The target was a YHS domain-containing protein from Bacteroidota.

Target sequence: MKLLVKLLLTIILSTSAFAQDKTKAVFTTEKGAINGFDPVAYFTESKPVIGKKDITYKWNNATWHFSSKENMTLFKAKPNKYAPQYGGWCAFGWSRGYPAKIEADAWSIVNGKLYLNYNKEVQETWSEKKEEFIIKADKNYKEKGF

Starting minibinder: ESIDELIDDLMKDLGKLFEKYSDVISDEQAEAIADLGHQFDHAVVVTGKFKELLEKFYEKLTEVVPEEVLEELAEIFEKFSRRA

Predicted starting complex, target first:
């Protein structure tokens, strides 16, 4: 892992070996995967929606929360359809080759795929060159991702 | 020298510095440093304004790092100011 990514990982996440730890495949806080937000609601309601603590599904070493049992059922049937790209880590960060945290309101759906970013400012500038950033992040995530 | 190389080299030097002083950097300071580093990387990549943003990054870092780091931090940023 490059020293740039190692610096950010040491401060935020940990050492370079951490990048291959499947327990970190999904960005998770004490509130669950993607800070407790419902991944399906981005597709069905086009906005960030907080999931309920009692409507959950464990997938990819993380606990996902949903705002309805219907959304949980949709996710269980096709998790890869609704799960954010790069495990819910920052899409800009992965274009640079490192995982970074996200904010749930910094979201975009591009060609049927959910992308999350560090914050709204990053999401806005990322969107201006999203095709280029997606190509770079897809490559980096395939080579170095969790 | 490309912008990517400048960013990579700067982050390498900062990483060594913060590792050296890791026993006096709190978790809150480490998170603030990481946030500033990410914001700097993003801003430089999208604007190309390495030298201008370097000065702002330095100023913000001095507000969050422990006092023990300040002398060596200034040395690193002066080095990259000359390279820019």
């Amino acid at each position: 892992m490059k020293l740039l990514v190692k610096l950010l990982l040491t401060i935020i996440l940990s050492t370079s070996a951490f990048a291959q730890d499947k327990t970190k495949a999904v960005f998770t806080t004490e509130k669950g995967a993607i800070n407790g937000f419902d991944p399906v609601a981005y597709f069905t309601e086009s906005k960030p929606v907080i999931g309920k603590k009692d409507i959950t599904y464990k997938w990819n070493n993380a606990t996902w929360h949903f705002s309805s049992k219907e959304n949980m059922t949709l996710f269980k049937a096709k998790p890869n359809k609704y799960a954010p790209q790069y495990g819910g880590w920052c899409a800009f960060g992965w274009s640079r080759g490192y995982p970074a945290k996200i904010e749930a309101d910094a979201w975009s759906i591009v060609n049927g795929k959910l992308y999350l970013n560090y914050n709204k400012e990053v999401q806005e500038t990322w969107s201006e060159k999203k095709e280029e950033f997606i190509i770079k992040a897809d490559k980096n995530y395939k080579e170095k991702g969790f | 020298e490309s912008i990517d190389e400048l960013i990579d080299d700067l982050m390498k030097d900062l990483g060594k510095l913060f590792e050296k002083y890791s026993d006096v950097i709190s978790d809150e300071q480490a998170e603030a440093i990481a946030d500033l580093g990410h914001q700097f990387d993003h801003a430089v990549v999208v604007t190309g304004k390495f030298k201008e943003l370097l000065e702002k990054f330095y100023e913000k870092l001095t507000e969050v790092v422990p006092e023990e780091v300040l002398e060596e931090l200034a040395e690193i940023f002066e080095k990259f100011s000359r390279r820019a």

Every structure and binding outcome here was predicted, with no measurement behind it.

## Mutant 1: D35→L

We begin on the binder's second helix, where D35→L appeared detrimental to predicted binding. The aspartate had formed a salt bridge with target K101, while hydrogen-bonding to and resting against target Y118. Leucine could make neither polar interaction and only grazed Y118. The binder shifted, and a new bridge from its D8 to target R96 evidently did not compensate.

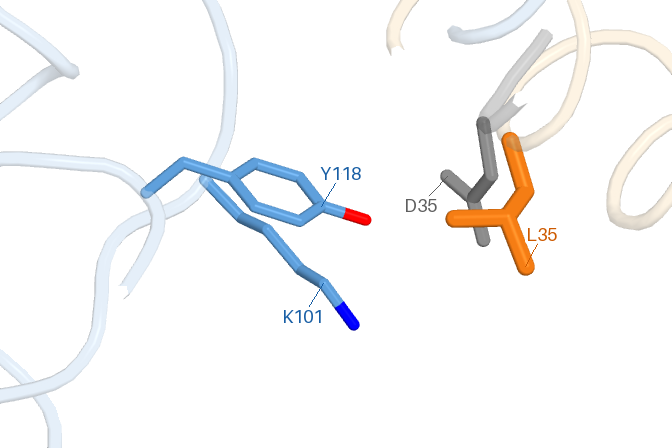
D35→L, with the old side chain gray, the new one orange, and target K101 and Y118 blue. Dashes in these pictures mark polar contacts in a single prediction; the description keeps to bonds found in a majority of the models.

## Mutant 2: V45→K

The V45→K variant was predicted to bind much less strongly. This second-helix valine had nestled against target F92 and R96, whereas the mutant could not be placed reliably. A positive charge was probably unwelcome beside an aromatic ring and an arginine.

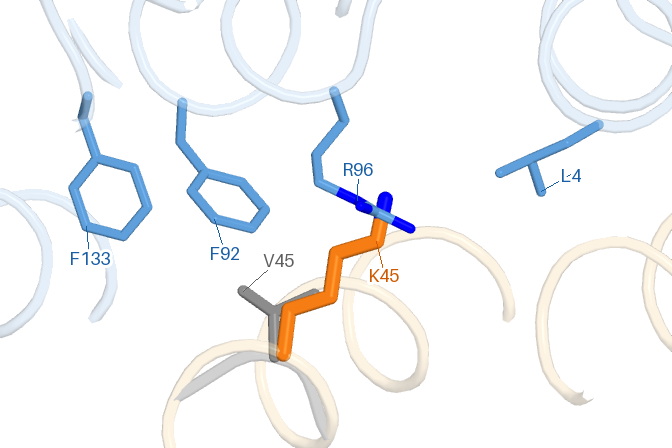
V45→K laid onto the baseline pose, near target F92 and R96.

## Mutant 3: D41→N

D41→N versus the baseline: far weaker in the prediction. From helix 2, D41 had made a salt bridge to target R96 and a hydrogen bond to target Y98. Asparagine, similar in size but neutral, gave no convincing complex, suggesting that the charge mattered.

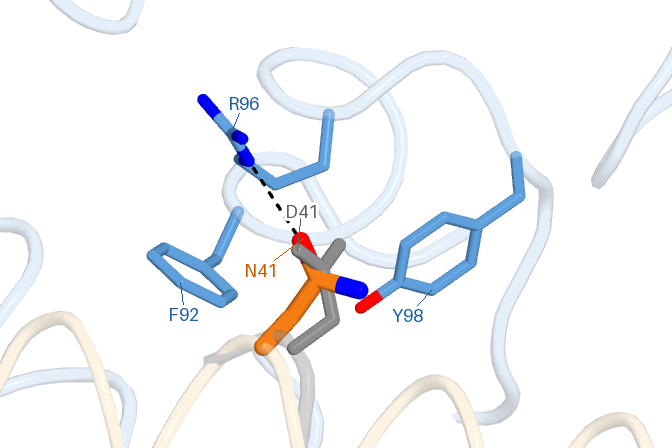
D41→N beside target F92, R96 and Y98.

## Mutant 4: D35→Y

D35→Y appeared to harm modelled binding. Tyrosine still lay against target Y118, but lost the hydrogen bond to it and the salt bridge to target K101. Again the binder moved and its D8 paired with target R96. Packing seemed a poor replacement for the aspartate's polar interactions.

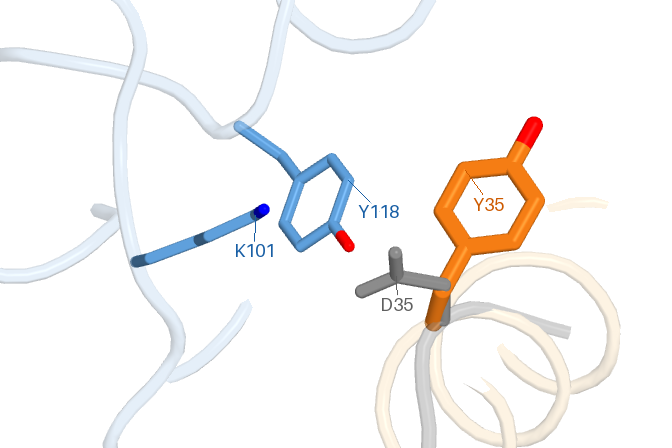
D35→Y with target K101 and Y118.

## Mutant 5: D41→F and V45→Q

The variant carrying D41→F and V45→Q was expected to bind far less strongly. It gave up the acid that held target R96 and Y98, and put a polar group where valine had met target F92. No dependable pose emerged, and we could not divide the blame between the substitutions.

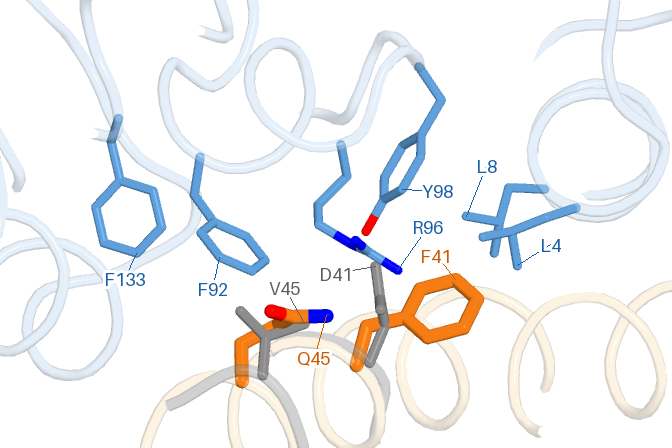
D41→F and V45→Q laid onto the baseline pose, near target F92, R96 and Y98.

## Mutant 6: A34→M

A34→M versus the baseline: about equivalent in predicted binding. This second-helix alanine had only brushed target L8 and I11, and the longer methionine found no lasting partner. The pose shifted and binder H42 reached target E121, without apparent benefit. The starting design remained the baseline.

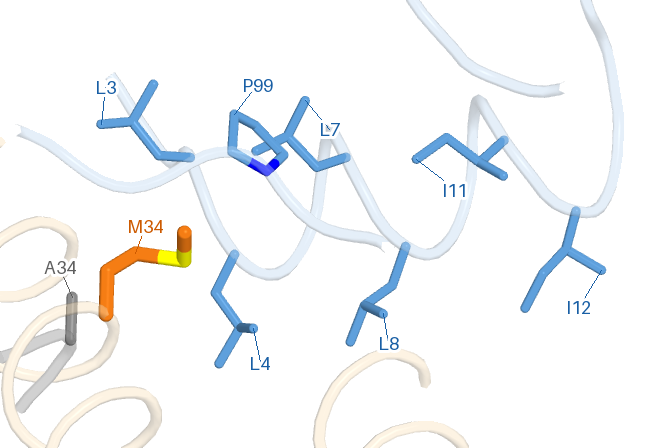
A34→M with target residues including L8, I11 and P99.

## Mutant 7: H42→D

H42→D appeared highly detrimental to computed binding. The histidine, on helix 2, had sat against target F92, V122 and T125, hydrogen-bonding to the threonine. With aspartate, the binder's placement became uncertain. A short, charged side chain probably suited this largely nonpolar patch poorly.

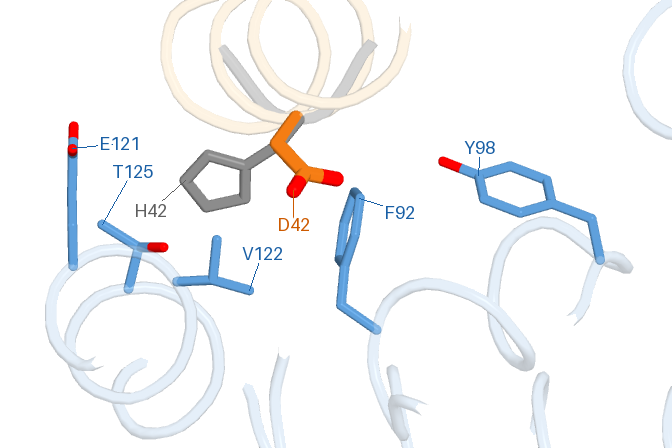
H42→D laid onto the baseline pose, near target F92, V122 and T125.

## Mutant 8: E28→K and H42→E

The variant with E28→K and H42→E probably bound less strongly, according to the prediction. Binder E28, early in helix 2, had no persistent target contact, so losing the histidine ring was the likelier cause. But neither substitution was tested alone, and there was no trustworthy pose to inspect.

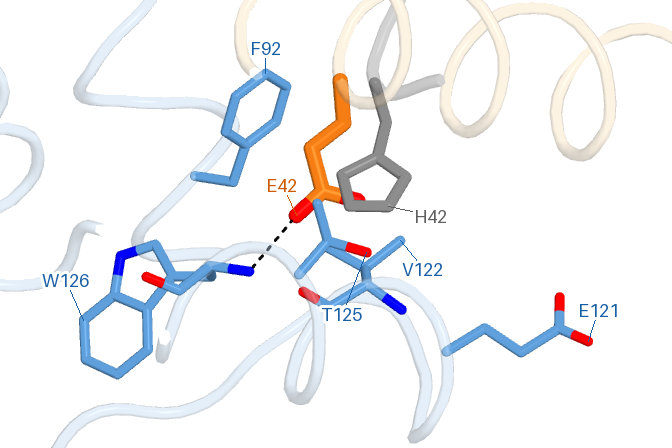
H42→E among target F92, E121, V122 and T125.

## Mutant 9: F18→L and I33→V

F18→L with I33→V versus the baseline: stronger, as modelled. On helix 1, F18 had made no consistent target contact, while leucine met target V5 in a shifted pose. Position 33, on helix 2, had no regular target partner before or after. The smaller side chains may have let the helices settle differently, though neither could be credited alone. Both entered the baseline.

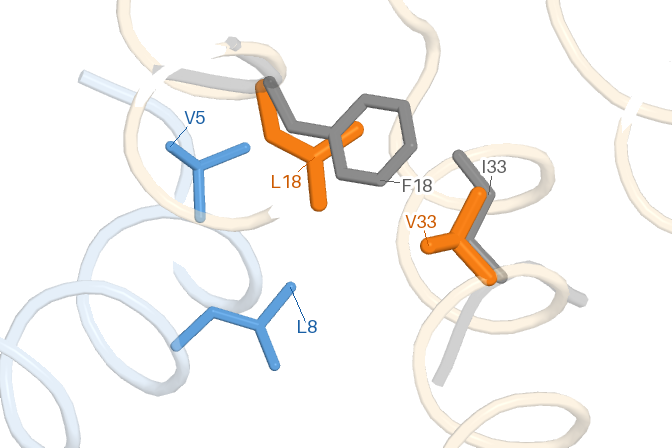
F18→L and I33→V with target V5 and L8, the old binder laid onto the new pose.

## Mutant 10: D41→N and H42→F

Together, D41→N and H42→F appeared very damaging to predicted binding. They removed the charge that paired with target R96 and the ring nitrogen that bonded to target T125, and no reliable arrangement was found. D41→N alone had been very costly earlier, so this told us little about phenylalanine itself.

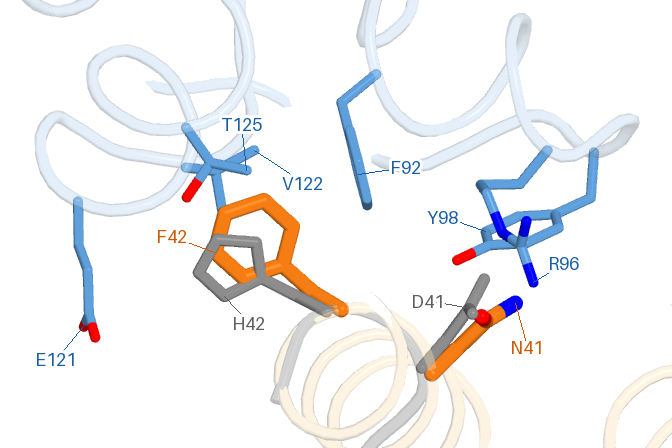
D41→N and H42→F laid onto the baseline pose, near target F92, R96, Y98 and T125.

## Mutant 11: D35→Q

The D35→Q variant was computed to bind much less strongly. Glutamine still touched target K101 but could not form the salt bridge. The pose changed, and both this residue and binder Q39 lost their hold on target Y118. Leucine, tyrosine and glutamine had now all fallen short, pointing to the missing negative charge as the common cause.

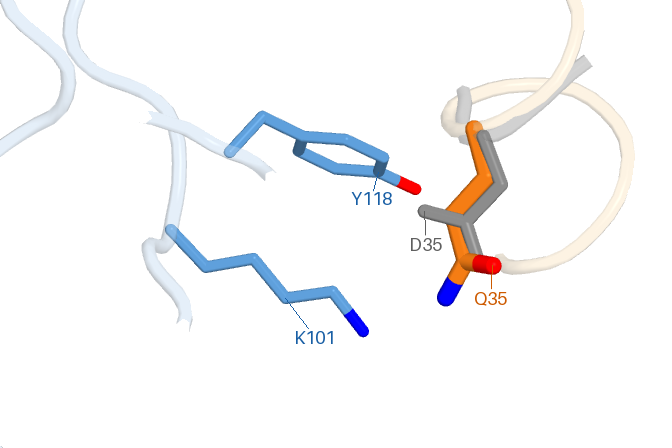
D35→Q beside target K101 and Y118.

## Mutant 12: G37→Q

G37→Q versus the baseline: far stronger in the prediction. Glycine had offered the target no stable contact from helix 2, whereas glutamine lay against target Y98. As the binder repositioned, its I7 met target R96 and its D8 formed salt bridges with target R96 and K136. In exchange, binder H38 lost its hydrogen bond to target Y98, and binder Q39 let go of target Y118.

The gains presumably outweighed those losses, and replacing a flexible glycine may also have steadied the helix. This mutant became the baseline.

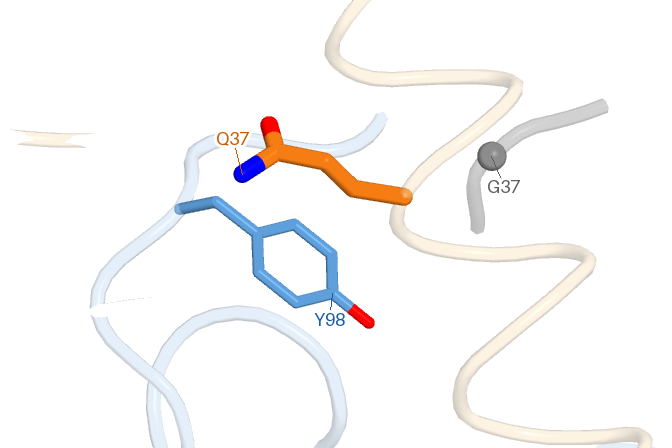
G37→Q next to target Y98.

## Mutant 13: D41→N

On this baseline, D41→N appeared severely detrimental to modelled binding. Asparagine kept the packing against target F92, R96 and Y98, but the salt bridge to R96 became a hydrogen bond, and the hydrogen bond to Y98 vanished. Losses elsewhere included the bridge from binder D8 to target K136. Filling the same space was apparently not enough.

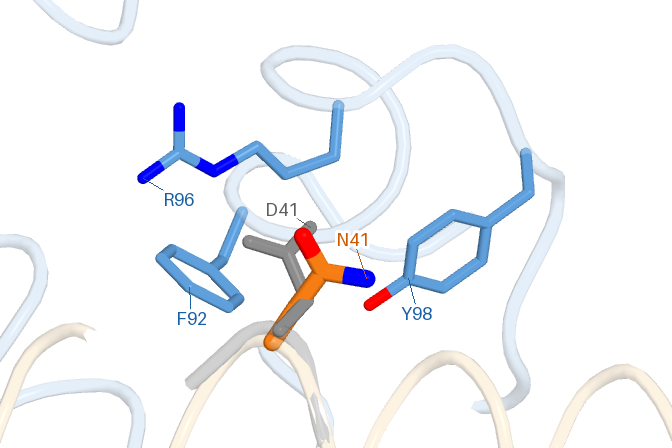
D41→N with target F92, R96 and Y98, the old binder laid onto the new pose.

## Mutant 14: D41→E

The D41→E variant was predicted to bind far less strongly. Glutamate preserved the salt bridge to target R96, yet lost the hydrogen bond to target Y98 and the packing against F92 and R96. The binder shifted and found other contacts, but its I7 and M11 left target R96. So charge alone did not suffice either: the site seemed to need aspartate's shorter reach too.

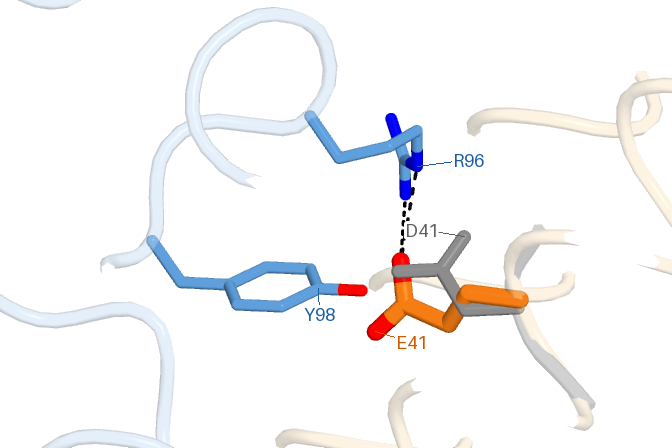
D41→E with target R96 and Y98, the old binder laid onto the new pose.

## Mutant 15: D27→E

D27→E versus the baseline: roughly equivalent, as computed. Early in helix 2, aspartate had formed a salt bridge with target K24, while glutamate merely skimmed target K22 and K24. That bridge probably contributed little, and the substitution was not kept.

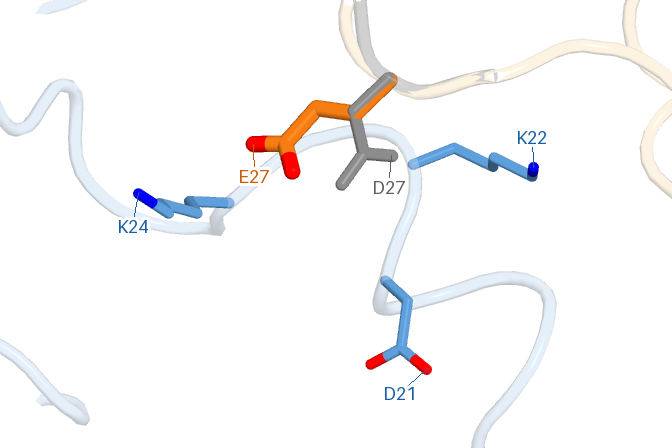
D27→E with target K22 and K24, the old binder laid onto the new pose.

## Mutant 16: I7→L

I7→L appeared beneficial to predicted binding. Both side chains leaned on target R96 from helix 1, so the contacts did not explain the gain. Leucine's greater preference for helices may have helped. The substitution joined the baseline.

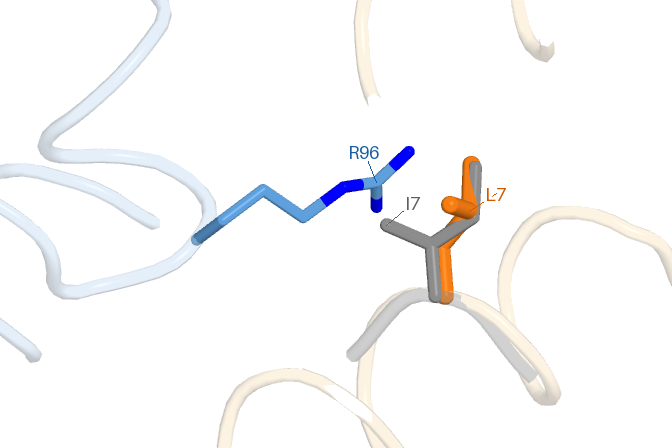
I7→L beside target R96.

## Mutant 17: H38→V

The H38→V variant was expected to bind more strongly. Valine, on helix 2, kept the histidine's contacts with target F92, Y98, A100 and Y118, giving up V122. Binder A34 now touched target A100, and binder H42 hydrogen-bonded to the backbone of target E121. Target Y118 exchanged its hydrogen bond with binder D35 for one with binder Q39. A compact, nonpolar side chain perhaps let the helix sit more snugly on this aromatic patch, and it was kept.

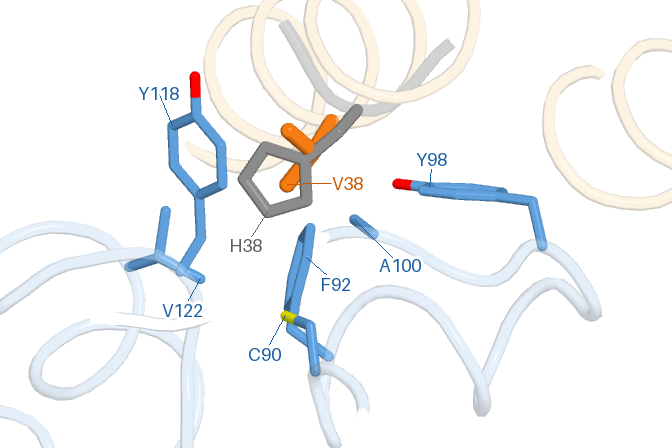
H38→V among target F92, Y98, A100, Y118 and V122.

## The final design

That last mutant was the best overall, with far stronger predicted binding than the start. It carried I7→L, F18→L, I33→V, G37→Q and H38→V.

Final sequence: ESIDELLDDLMKDLGKLLEKYSDVISDEQAEAVADLQVQFDHAVVVTGKFKELLEKFYEKLTEVVPEEVLEELAEIFEKFSRRA

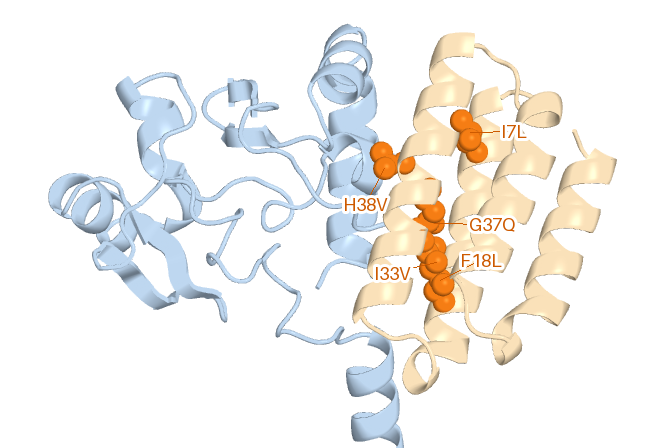
The final complex, with the target pale blue, the binder pale orange, and side chains that differ from the start as orange spheres.

So what did this target want from a binder? The predictions favored a helix laid across target F92, R96 and Y98, anchored by aspartate at binder position 41, where both charge and length seemed to count. They favored another aspartate at 35 for target K101, and histidine at 42 to combine packing with a hydrogen bond to target T125.

Around those anchors, they preferred compact, nonpolar valines at binder positions 38 and 45, and glutamine over glycine at 37, against target Y98. Helix 1 supported the interface by surrounding target R96 with acidic D4 and D8 and nonpolar L7 and M11. Binder L18 and V33 were favored as a pair.

What the predictions discouraged, on the binder, was neutralizing D35 or D41, lengthening D41, putting an acid at 42, or placing lysine at 45.